# Side-chain replacements in a nanobody against coenzyme PQQ synthesis protein D

The nanobody covered a surface of helices, strands and loops on coenzyme PQQ synthesis protein D from Lentisphaerota, where hydrophobic and charged side chains lay close together. Structures and outcomes alike were computed, not measured, with each effect judged by comparing how modelled interfaces scored.

Target: MPRHDDSRQSQPAAPVSRRDALRSIPAITPGVTYREDDDGHVLVQVPVPPRRGFLGFFQTAAGTRKVRLDSIGAFVIKQIDGRRCVADIVDAFASQYRSNRREAELCIADFLKSLTQRNIIVIGVR

Starting nanobody: QVQLQESGGGLVQPGGSLRLSCAASGRTSSNYTLGWFRQAPGKGREFVASIFWGDGVTDYTDSVKGRFTISRDNAKNTMYLQMNNLKPEDTATYYCARRRLGRLDLDESSFGHWGQGTQVTVSS

The predicted pose of the binder on its target:
Amino acid sequence: MPRHDDSRQSQPAAPVSRRDALRSIPAITPGVTYREDDDGHVLVQVPVPPRRGFLGFFQTAAGTRKVRLDSIGAFVIKQIDGRRCVADIVDAFASQYRSNRREAELCIADFLKSLTQRNIIVIGVR
Amino acid sequence: QVQLQESGGGLVQPGGSLRLSCAASGRTSSNYTLGWFRQAPGKGREFVASIFWGDGVTDYTDSVKGRFTISRDNAKNTMYLQMNNLKPEDTATYYCARRRLGRLDLDESSFGHWGQGTQVTVSS
């Protein structure tokens, strides 16, 4: 979500610096729930609002979209508590999976971006 | 570009074993996932097993736990699926696939590179 005028005005190519991204705090989107299954996977349920048709005459019913996370995704989503910043989650991931810190940072950043695009999490800065 | 090549499928009797291989070529990193999906005739592709290349963490669908073992050989850049105690319901085309960066879900749309598939048939 780049801001056109923020370097004024704004930096046209860098909406969030790496340091600002690492200090941001993800939280589960209100209305989203998840449960762990017997496999250690996590089933996420995301509310889908009704869709309005032409002039509001056609609507789809409200429902849910399901996303099943593997054991690694399950570990990461459990770290998302509205208190831990992204850097904390990267540290937990790298420690748990003995991953190179830089690659862990990239993996977590990409995963959180995917979750945000799918309305599973929201990300704020303290 | 990643290229994936499966081998090791065949016809086997119930209770038998097969070992599938997936040779991956192209650039790799320690933070990617390879997986196996299978597709029975007339059905969608379903997740079977995956391995995270970094520390070798594995995942399995319930129906194969205890019977299938996924493993890797980093020197050969090859993933294996050892399938033991095969059942007729394991009959399917098995595909190896590489998950897109930033995905940790089991949905097939999260896998961006696919092999051509290898047939496994379990029949008396």
């Amino acid at each position: 979500m780049p801001r056109h005028d923020d370097s004024r005005q704004s930096q046209p190519a860098a909406p969030v610096s790496r340091r600002d991204a690492l200090r941001s705090i993800p939280a589960i989107t209100p209305g989203v729930t998840y449960r762990e299954d017997d496999d250690g996977h996590v089933l996420v349920q995301v509310p889908v609002p009704p869709r309005r048709g032409f002039l509001g005459f056609f609507q789809t019913a409200a429902g849910t979209r399901k996303v099943r996370l593997d054991s690694i995704g399950a570990f990461v989503i459990k770290q998302i508590d509205g208190r831990r910043c992204v850097a904390d989650i990267v540290d937990a991931f790298a420690s748990q999976y003995r991953s190179n810190r830089r690659e862990a940072e990239l993996c977590i950043a990409d995963f959180l971006k995917s979750l945000t695009q799918r309305n599973i999490i929201v990300i704020g800065v303290r | 570009q990643v290229q994936l090549q499966e081998s090791g499928g065949g016809l086997v009797q119930p209770g038998g074993s097969l070992r599938l291989s997936c040779a991956a070529s192209g650039r790799t990193s320690s933070n990617y996932t390879l997986g196996w999906f299978r597709q029975a005739p007339g059905k969608g592709r379903e997740f079977v097993a995956s391995i995270f290349w970094g520390d070798g963490v594995t995942d399995y669908t319930d129906s194969v736990k205890g019977r299938f073992t996924i493993s890797r050989d980093n020197a050969k850049n090859t993933m294996y699926l050892q399938m033991n105690n095969l059942k007729p319901e394991d009959t399917a085309t098995y595909y190896c696939a590489r998950r897109r960066l930033g995905r940790l879900d089991l949905d097939e749309s999260s896998f961006g590179h696919w092999g051509q598939g290898t047939q496994v048939t379990v029949s008396s």

Each mutant was made from the incumbent, the best design so far. Numbering is sequential along each chain, not by an antibody scheme, and residues are the nanobody's unless labelled as the target's.

## 1. D55N, L101Y, R103G, L104I

This mutant scored far below the starting design and had no reliable pose. In CDR3, R103 had hydrogen-bonded to target S114, and L104 had rested against target I72, G73 and F111. Removing one side chain and reshaping the other may have loosened the loop. D55 and L101 had only grazed the target.

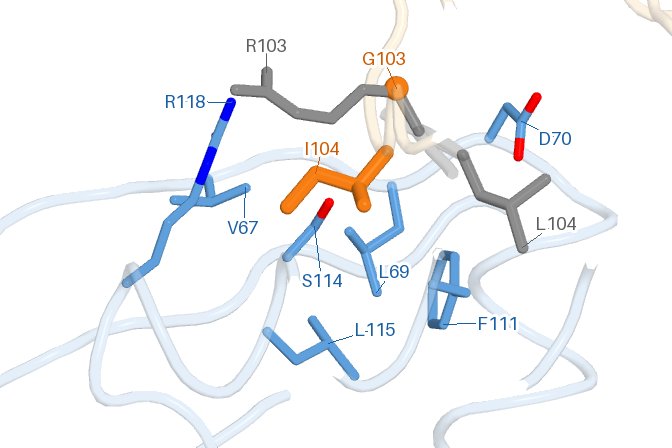
L104I and R103G near target F111, S114 and R118, with old side chains gray, new ones orange and target residues blue. Here and below, any dashes link polar atoms that lie close in one sampled model; a bond that most other predictions lack is treated as absent in the text.

## 2. T58S, R99P, D105L

The mutant fell far below the incumbent, and its placement was uncertain. It gave up two CDR3 salt bridges, R99 to target D70 and D105 to target R118, while proline may also have constrained the loop. T58 had contributed little contact.

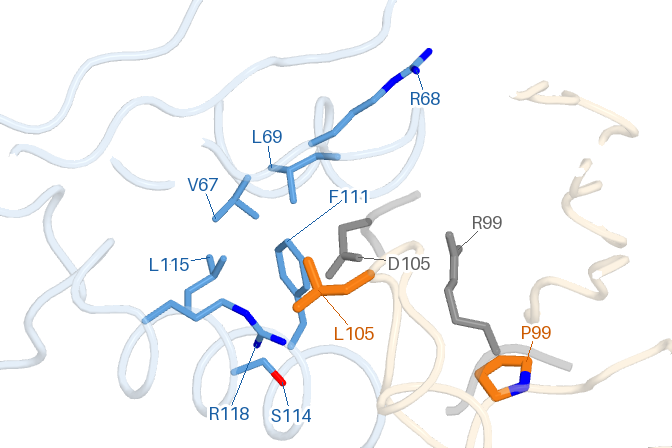
D105L and R99P near target V67, L69 and R118.

## 3. S30F, F52I, L104T

These replacements also scored far below, without a dependable pose. F52 in CDR2 and L104 had both leaned on target I72, so smaller side chains, one of them polar, plausibly covered this hydrophobic patch less well. S30 had made no lasting contact.

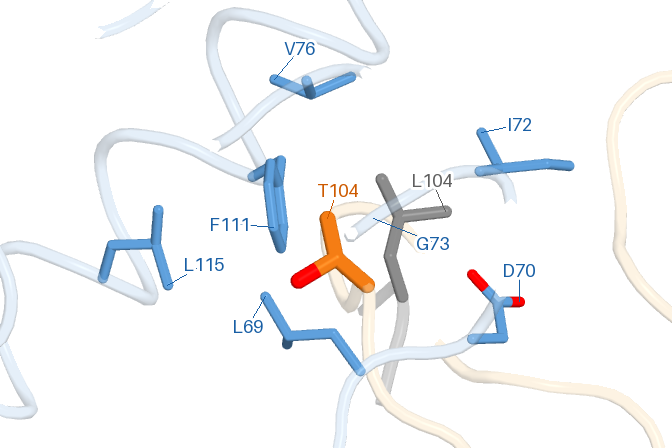
L104T, overlaid on the earlier pose, near target I72, G73 and F111.

## 4. D55V, L104F, L106V

This mutant scored above the starting design and became the incumbent. F104 retained leucine's contacts, including the backbone hydrogen bond to target D70, and added packing against target D70 and C107. V55 met target S99, and V106 preserved the backbone bond to target R68. Fuller hydrophobic packing probably outweighed the loss of R103's bond to target S114 and D105's contacts with target V67 and L69.

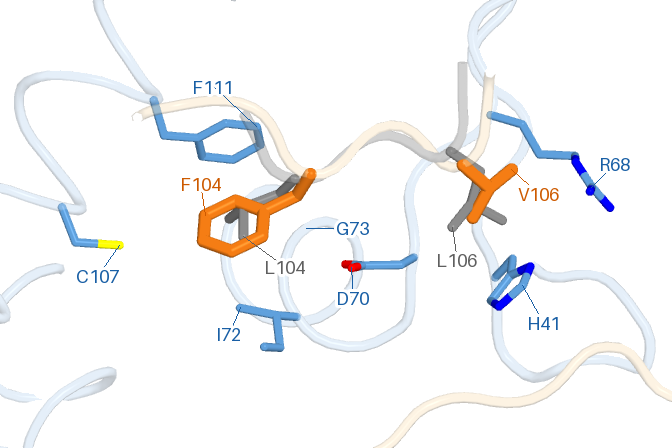
L104F and L106V among target R68, D70, I72, C107 and F111.

## 5. N31F, D59R, F104G, D105M

The score dropped far below the incumbent's, with no credible pose. Glycine removed the ring at 104, methionine could not form the salt bridge to target R118, and arginine displaced an aspartate hydrogen-bonded to target H41 and S71. Any of these could have been costly.

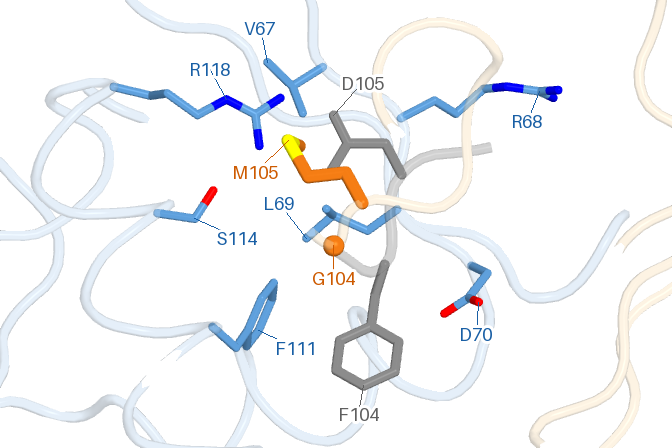
F104G and D105M, overlaid on the earlier pose, near target D70, F111 and R118.

## 6. G102A, R103L, F104Y

Again the mutant scored far below and could not be placed reliably. Tyrosine added a hydroxyl to a ring lying against target I72 and F111, where it may have lacked a partner. Leucine removed a like charge near target R118, but any benefit was not apparent. Alanine may have restricted the backbone at 102.

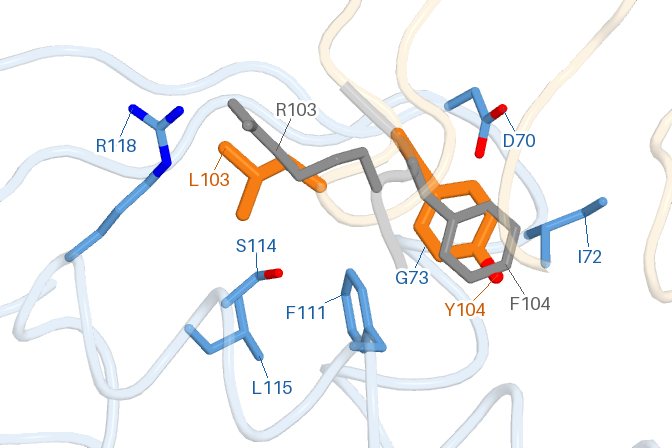
F104Y and R103L near target I72, F111 and R118.

## 7. N31K, F52L, V55I

The combination scored above the incumbent and replaced it. In CDR1, K31 formed a salt bridge with target D110, where asparagine had made only glancing contacts. The longer I55 reached target F93 and E103 as well as S99. L52 kept target C107 but released I72, and F104 lost target C107. The new charge pair and wider CDR2 packing were both plausible contributors.

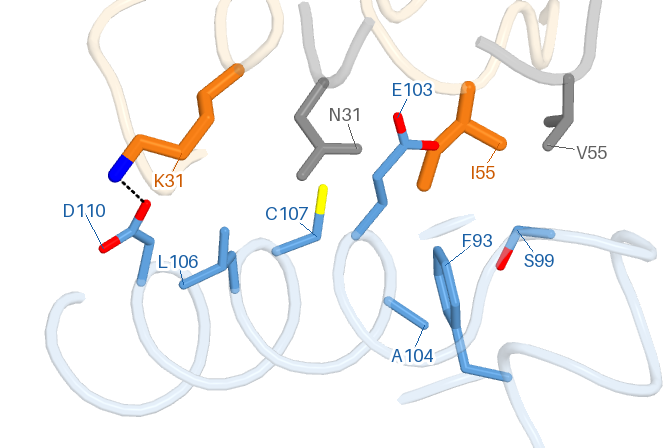
V55I and N31K near target F93, S99, E103 and D110.

## 8. L52I, F104L, V106I

Though conservative, these replacements scored far below the incumbent. L104 kept its backbone bond and reached target L115, but stopped packing on target D70 and I72. I52 traded target C107 for I72, and I106 added target H41. The K31 salt bridge disappeared, as did R103's packing on target R118. New contacts, including some from I55 and L101, apparently did not compensate.

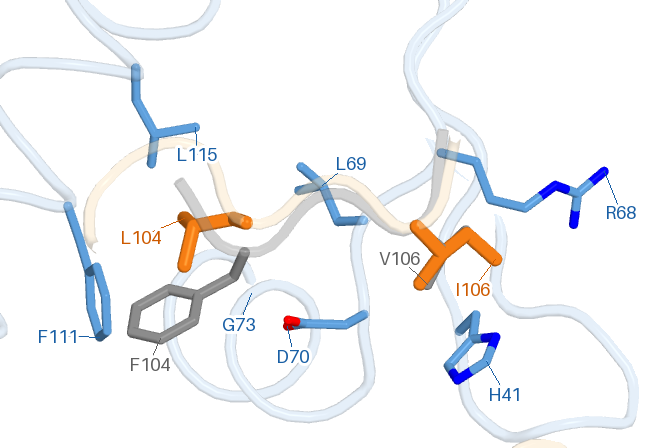
F104L and V106I among target H41, R68, G73, F111 and L115.

## 9. G54D, D59E, D107Y

This mutant scored far below as well. D54 placed a negative charge beside target E103, a likely repulsion. E59 kept aspartate's hydrogen bonds, and Y107 gained contacts with target V67 and R68. However, framework residues F47 and K65 lost target H41 and D39, respectively, and the K31 salt bridge broke. The longer side chain at 59 may have disturbed the neighbouring framework contacts.

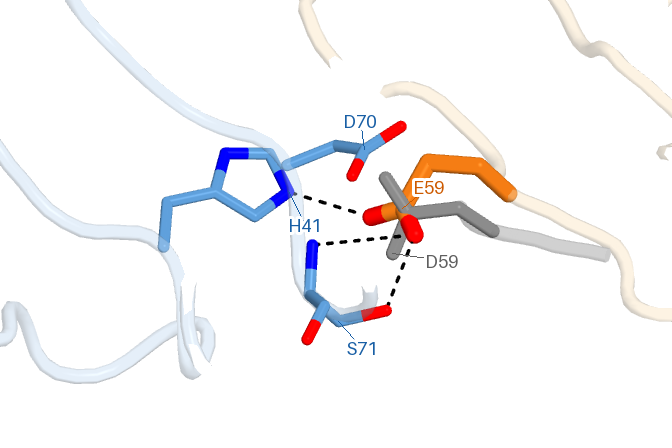
D59E beside target H41, D70 and S71.

## 10. L52R, D59W, D105Y

The result lay far below the incumbent, and the pose shifted. Y105 exchanged the salt bridge to target R118 for broad packing from target V67 to L115 and a hydrogen bond to target S114. CDR2, meanwhile, pulled away: W59 lost its hydrogen bonds, R52 scarcely reached the surface, and I55 left target F93. The K31 salt bridge also broke, although R103 paired with target D110. Gains in CDR3 seemingly could not offset these losses.

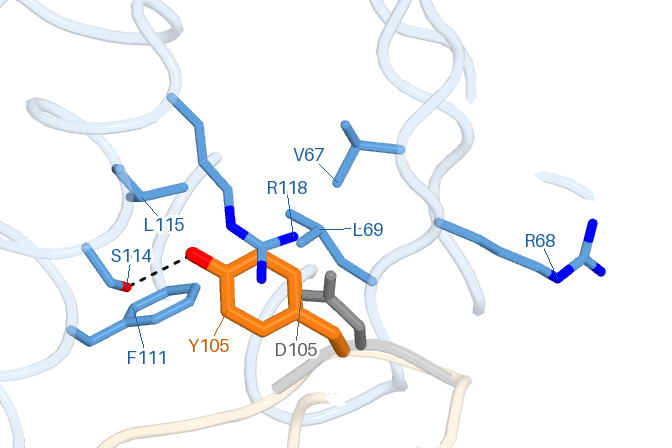
D105Y among target V67, L69, F111, S114 and R118.

## 11. L52I, D59Y, G102M

This mutant scored far below and yielded no trustworthy pose. Tyrosine may have been too bulky for the polar site at target H41 and S71. Methionine may have hindered the backbone bond from G102 to target S114, and isoleucine reshaped the side chain that met target C107.

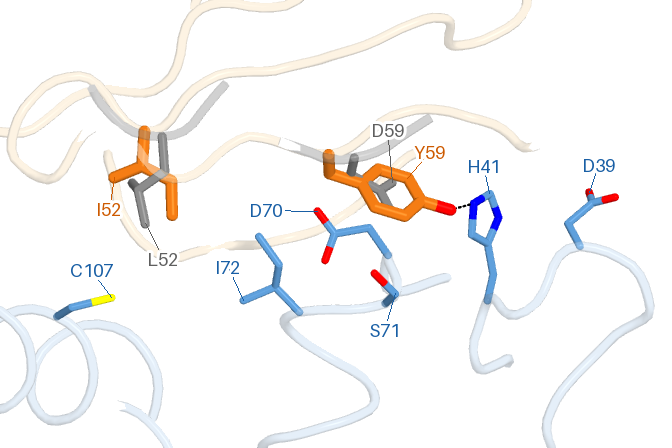
D59Y and L52I near target H41, S71, I72 and C107.

## 12. T58I, G102E, D105E

The mutant scored below the incumbent. E105 kept the salt bridge to target R118 and added target V67, while I58 made no stable contact. E102 lost the backbone bond to target S114 and brought an acid near target D110. R99's salt bridge to target D70 also vanished, suggesting a disturbed CDR3.

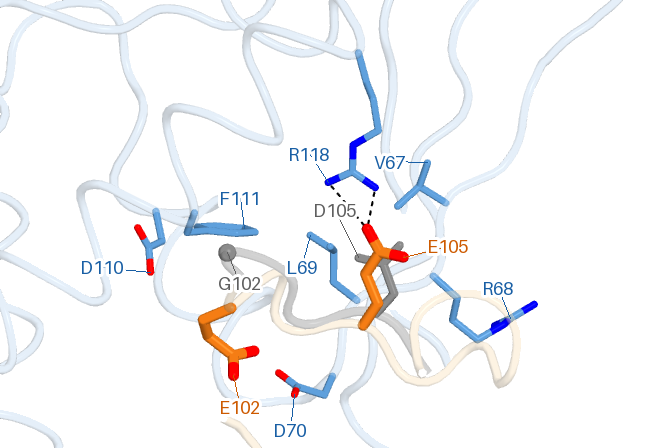
D105E and G102E near target V67, D110 and R118.

## 13. K31R, G102Y, F104W

These replacements scored far below the incumbent. R31 preserved the salt bridge to target D110, and W104 extended its packing to target V76, F93, C107 and I108. Y102 lay against target C107 and D110 but lost the backbone bond to target S114. The largely expanded contacts did not explain the drop, though crowding was possible.

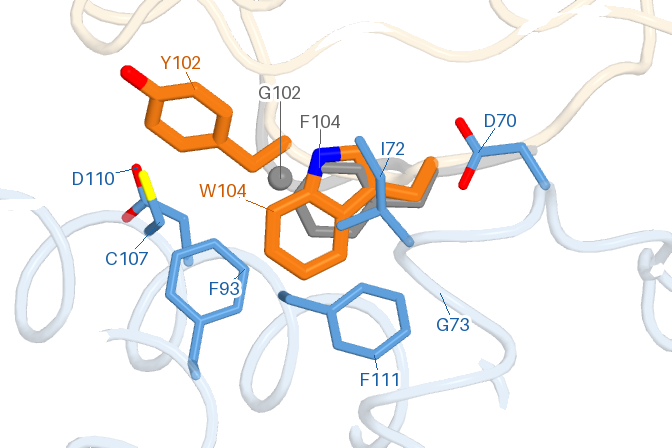
F104W and G102Y among target I72, F93, C107, D110 and F111.

## 14. K31L, G54S, L101R, S109E

This mutant scored above the incumbent and succeeded it. L31 surrendered the salt bridge to target D110, but R101 formed one while keeping leucine's packing against that residue. S54 only brushed target E103, and E109 made no persistent contact. Pairing target D110 from CDR3 may have been more favorable, although no mutant tested that alone.

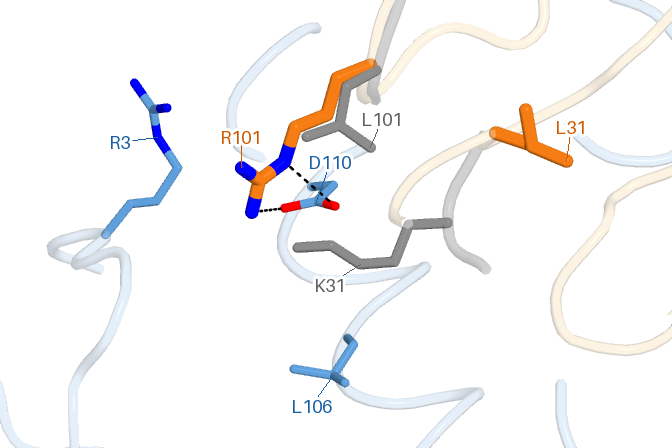
L101R and K31L near target L106 and D110.

## 15. D59Y, D105E, V106F, D107I

The mutant scored far below the incumbent, in a shifted pose. Y59 kept a hydrogen bond to target S71 but lost those to its backbone and to target H41. F106 lost the backbone bond to target R68, E105 still paired with target R118, and I107 lay clear of the target. Bulk at 59 and 106 may have displaced the nanobody, since F47, L52 and I55 each lost a contact despite new packing by L31 and I55.

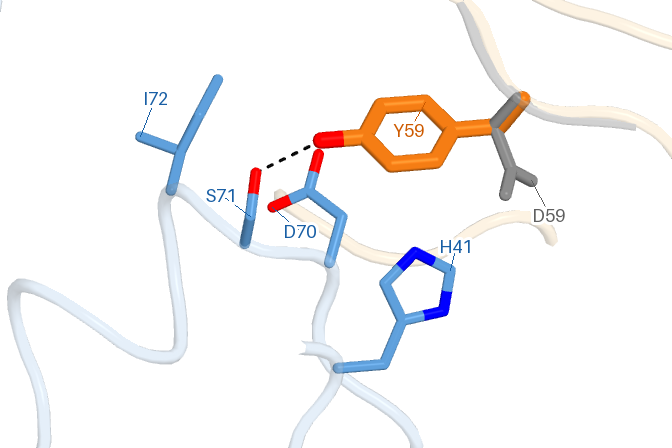
D59Y, with the old binder overlaid on the new pose, near target H41, D70 and S71.

## Final design

Mutant 14 was the overall best and scored far above the start, with a confidently predicted interface. It carried N31L, F52L, G54S, D55I, L101R, L104F, L106V and S109E.

Final sequence: QVQLQESGGGLVQPGGSLRLSCAASGRTSSLYTLGWFRQAPGKGREFVASILWSIGVTDYTDSVKGRFTISRDNAKNTMYLQMNNLKPEDTATYYCARRRRGRFDVDEESFGHWGQGTQVTVSS

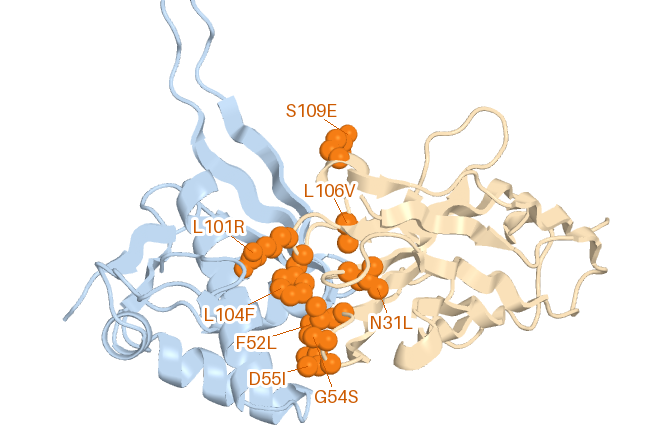
The final complex, with the target pale blue, the binder pale orange and side chains that differ from the start as orange spheres.

## What the predictions favored

Because replacements always came in groups, preferences at single positions remained inferences. The predictions favored phenylalanine at 104, against target I72, G73 and F111, and a compact valine at 106. These residues made backbone bonds to target D70 and R68, respectively. Aliphatic L52, I55 and V57 covered target C107, F93 and Y97, in that order.

Around this core, the models favored R99, R101 and D105, paired with target D70, D110 and R118. They also favored a short aspartate at 59 for target H41 and S71, glycine at 102, and arginine at 103, although D59 and R103 each sat near a like charge.

The predictions argued against longer or bulkier residues at 59 and 106, any side chain at 102, and smaller, polar or larger alternatives to F104. Isoleucine at 52 and an acid at 54 appeared only in mutants that scored far below their incumbents. Extra packing did not rescue any mutant that gave up the established hydrogen bonds.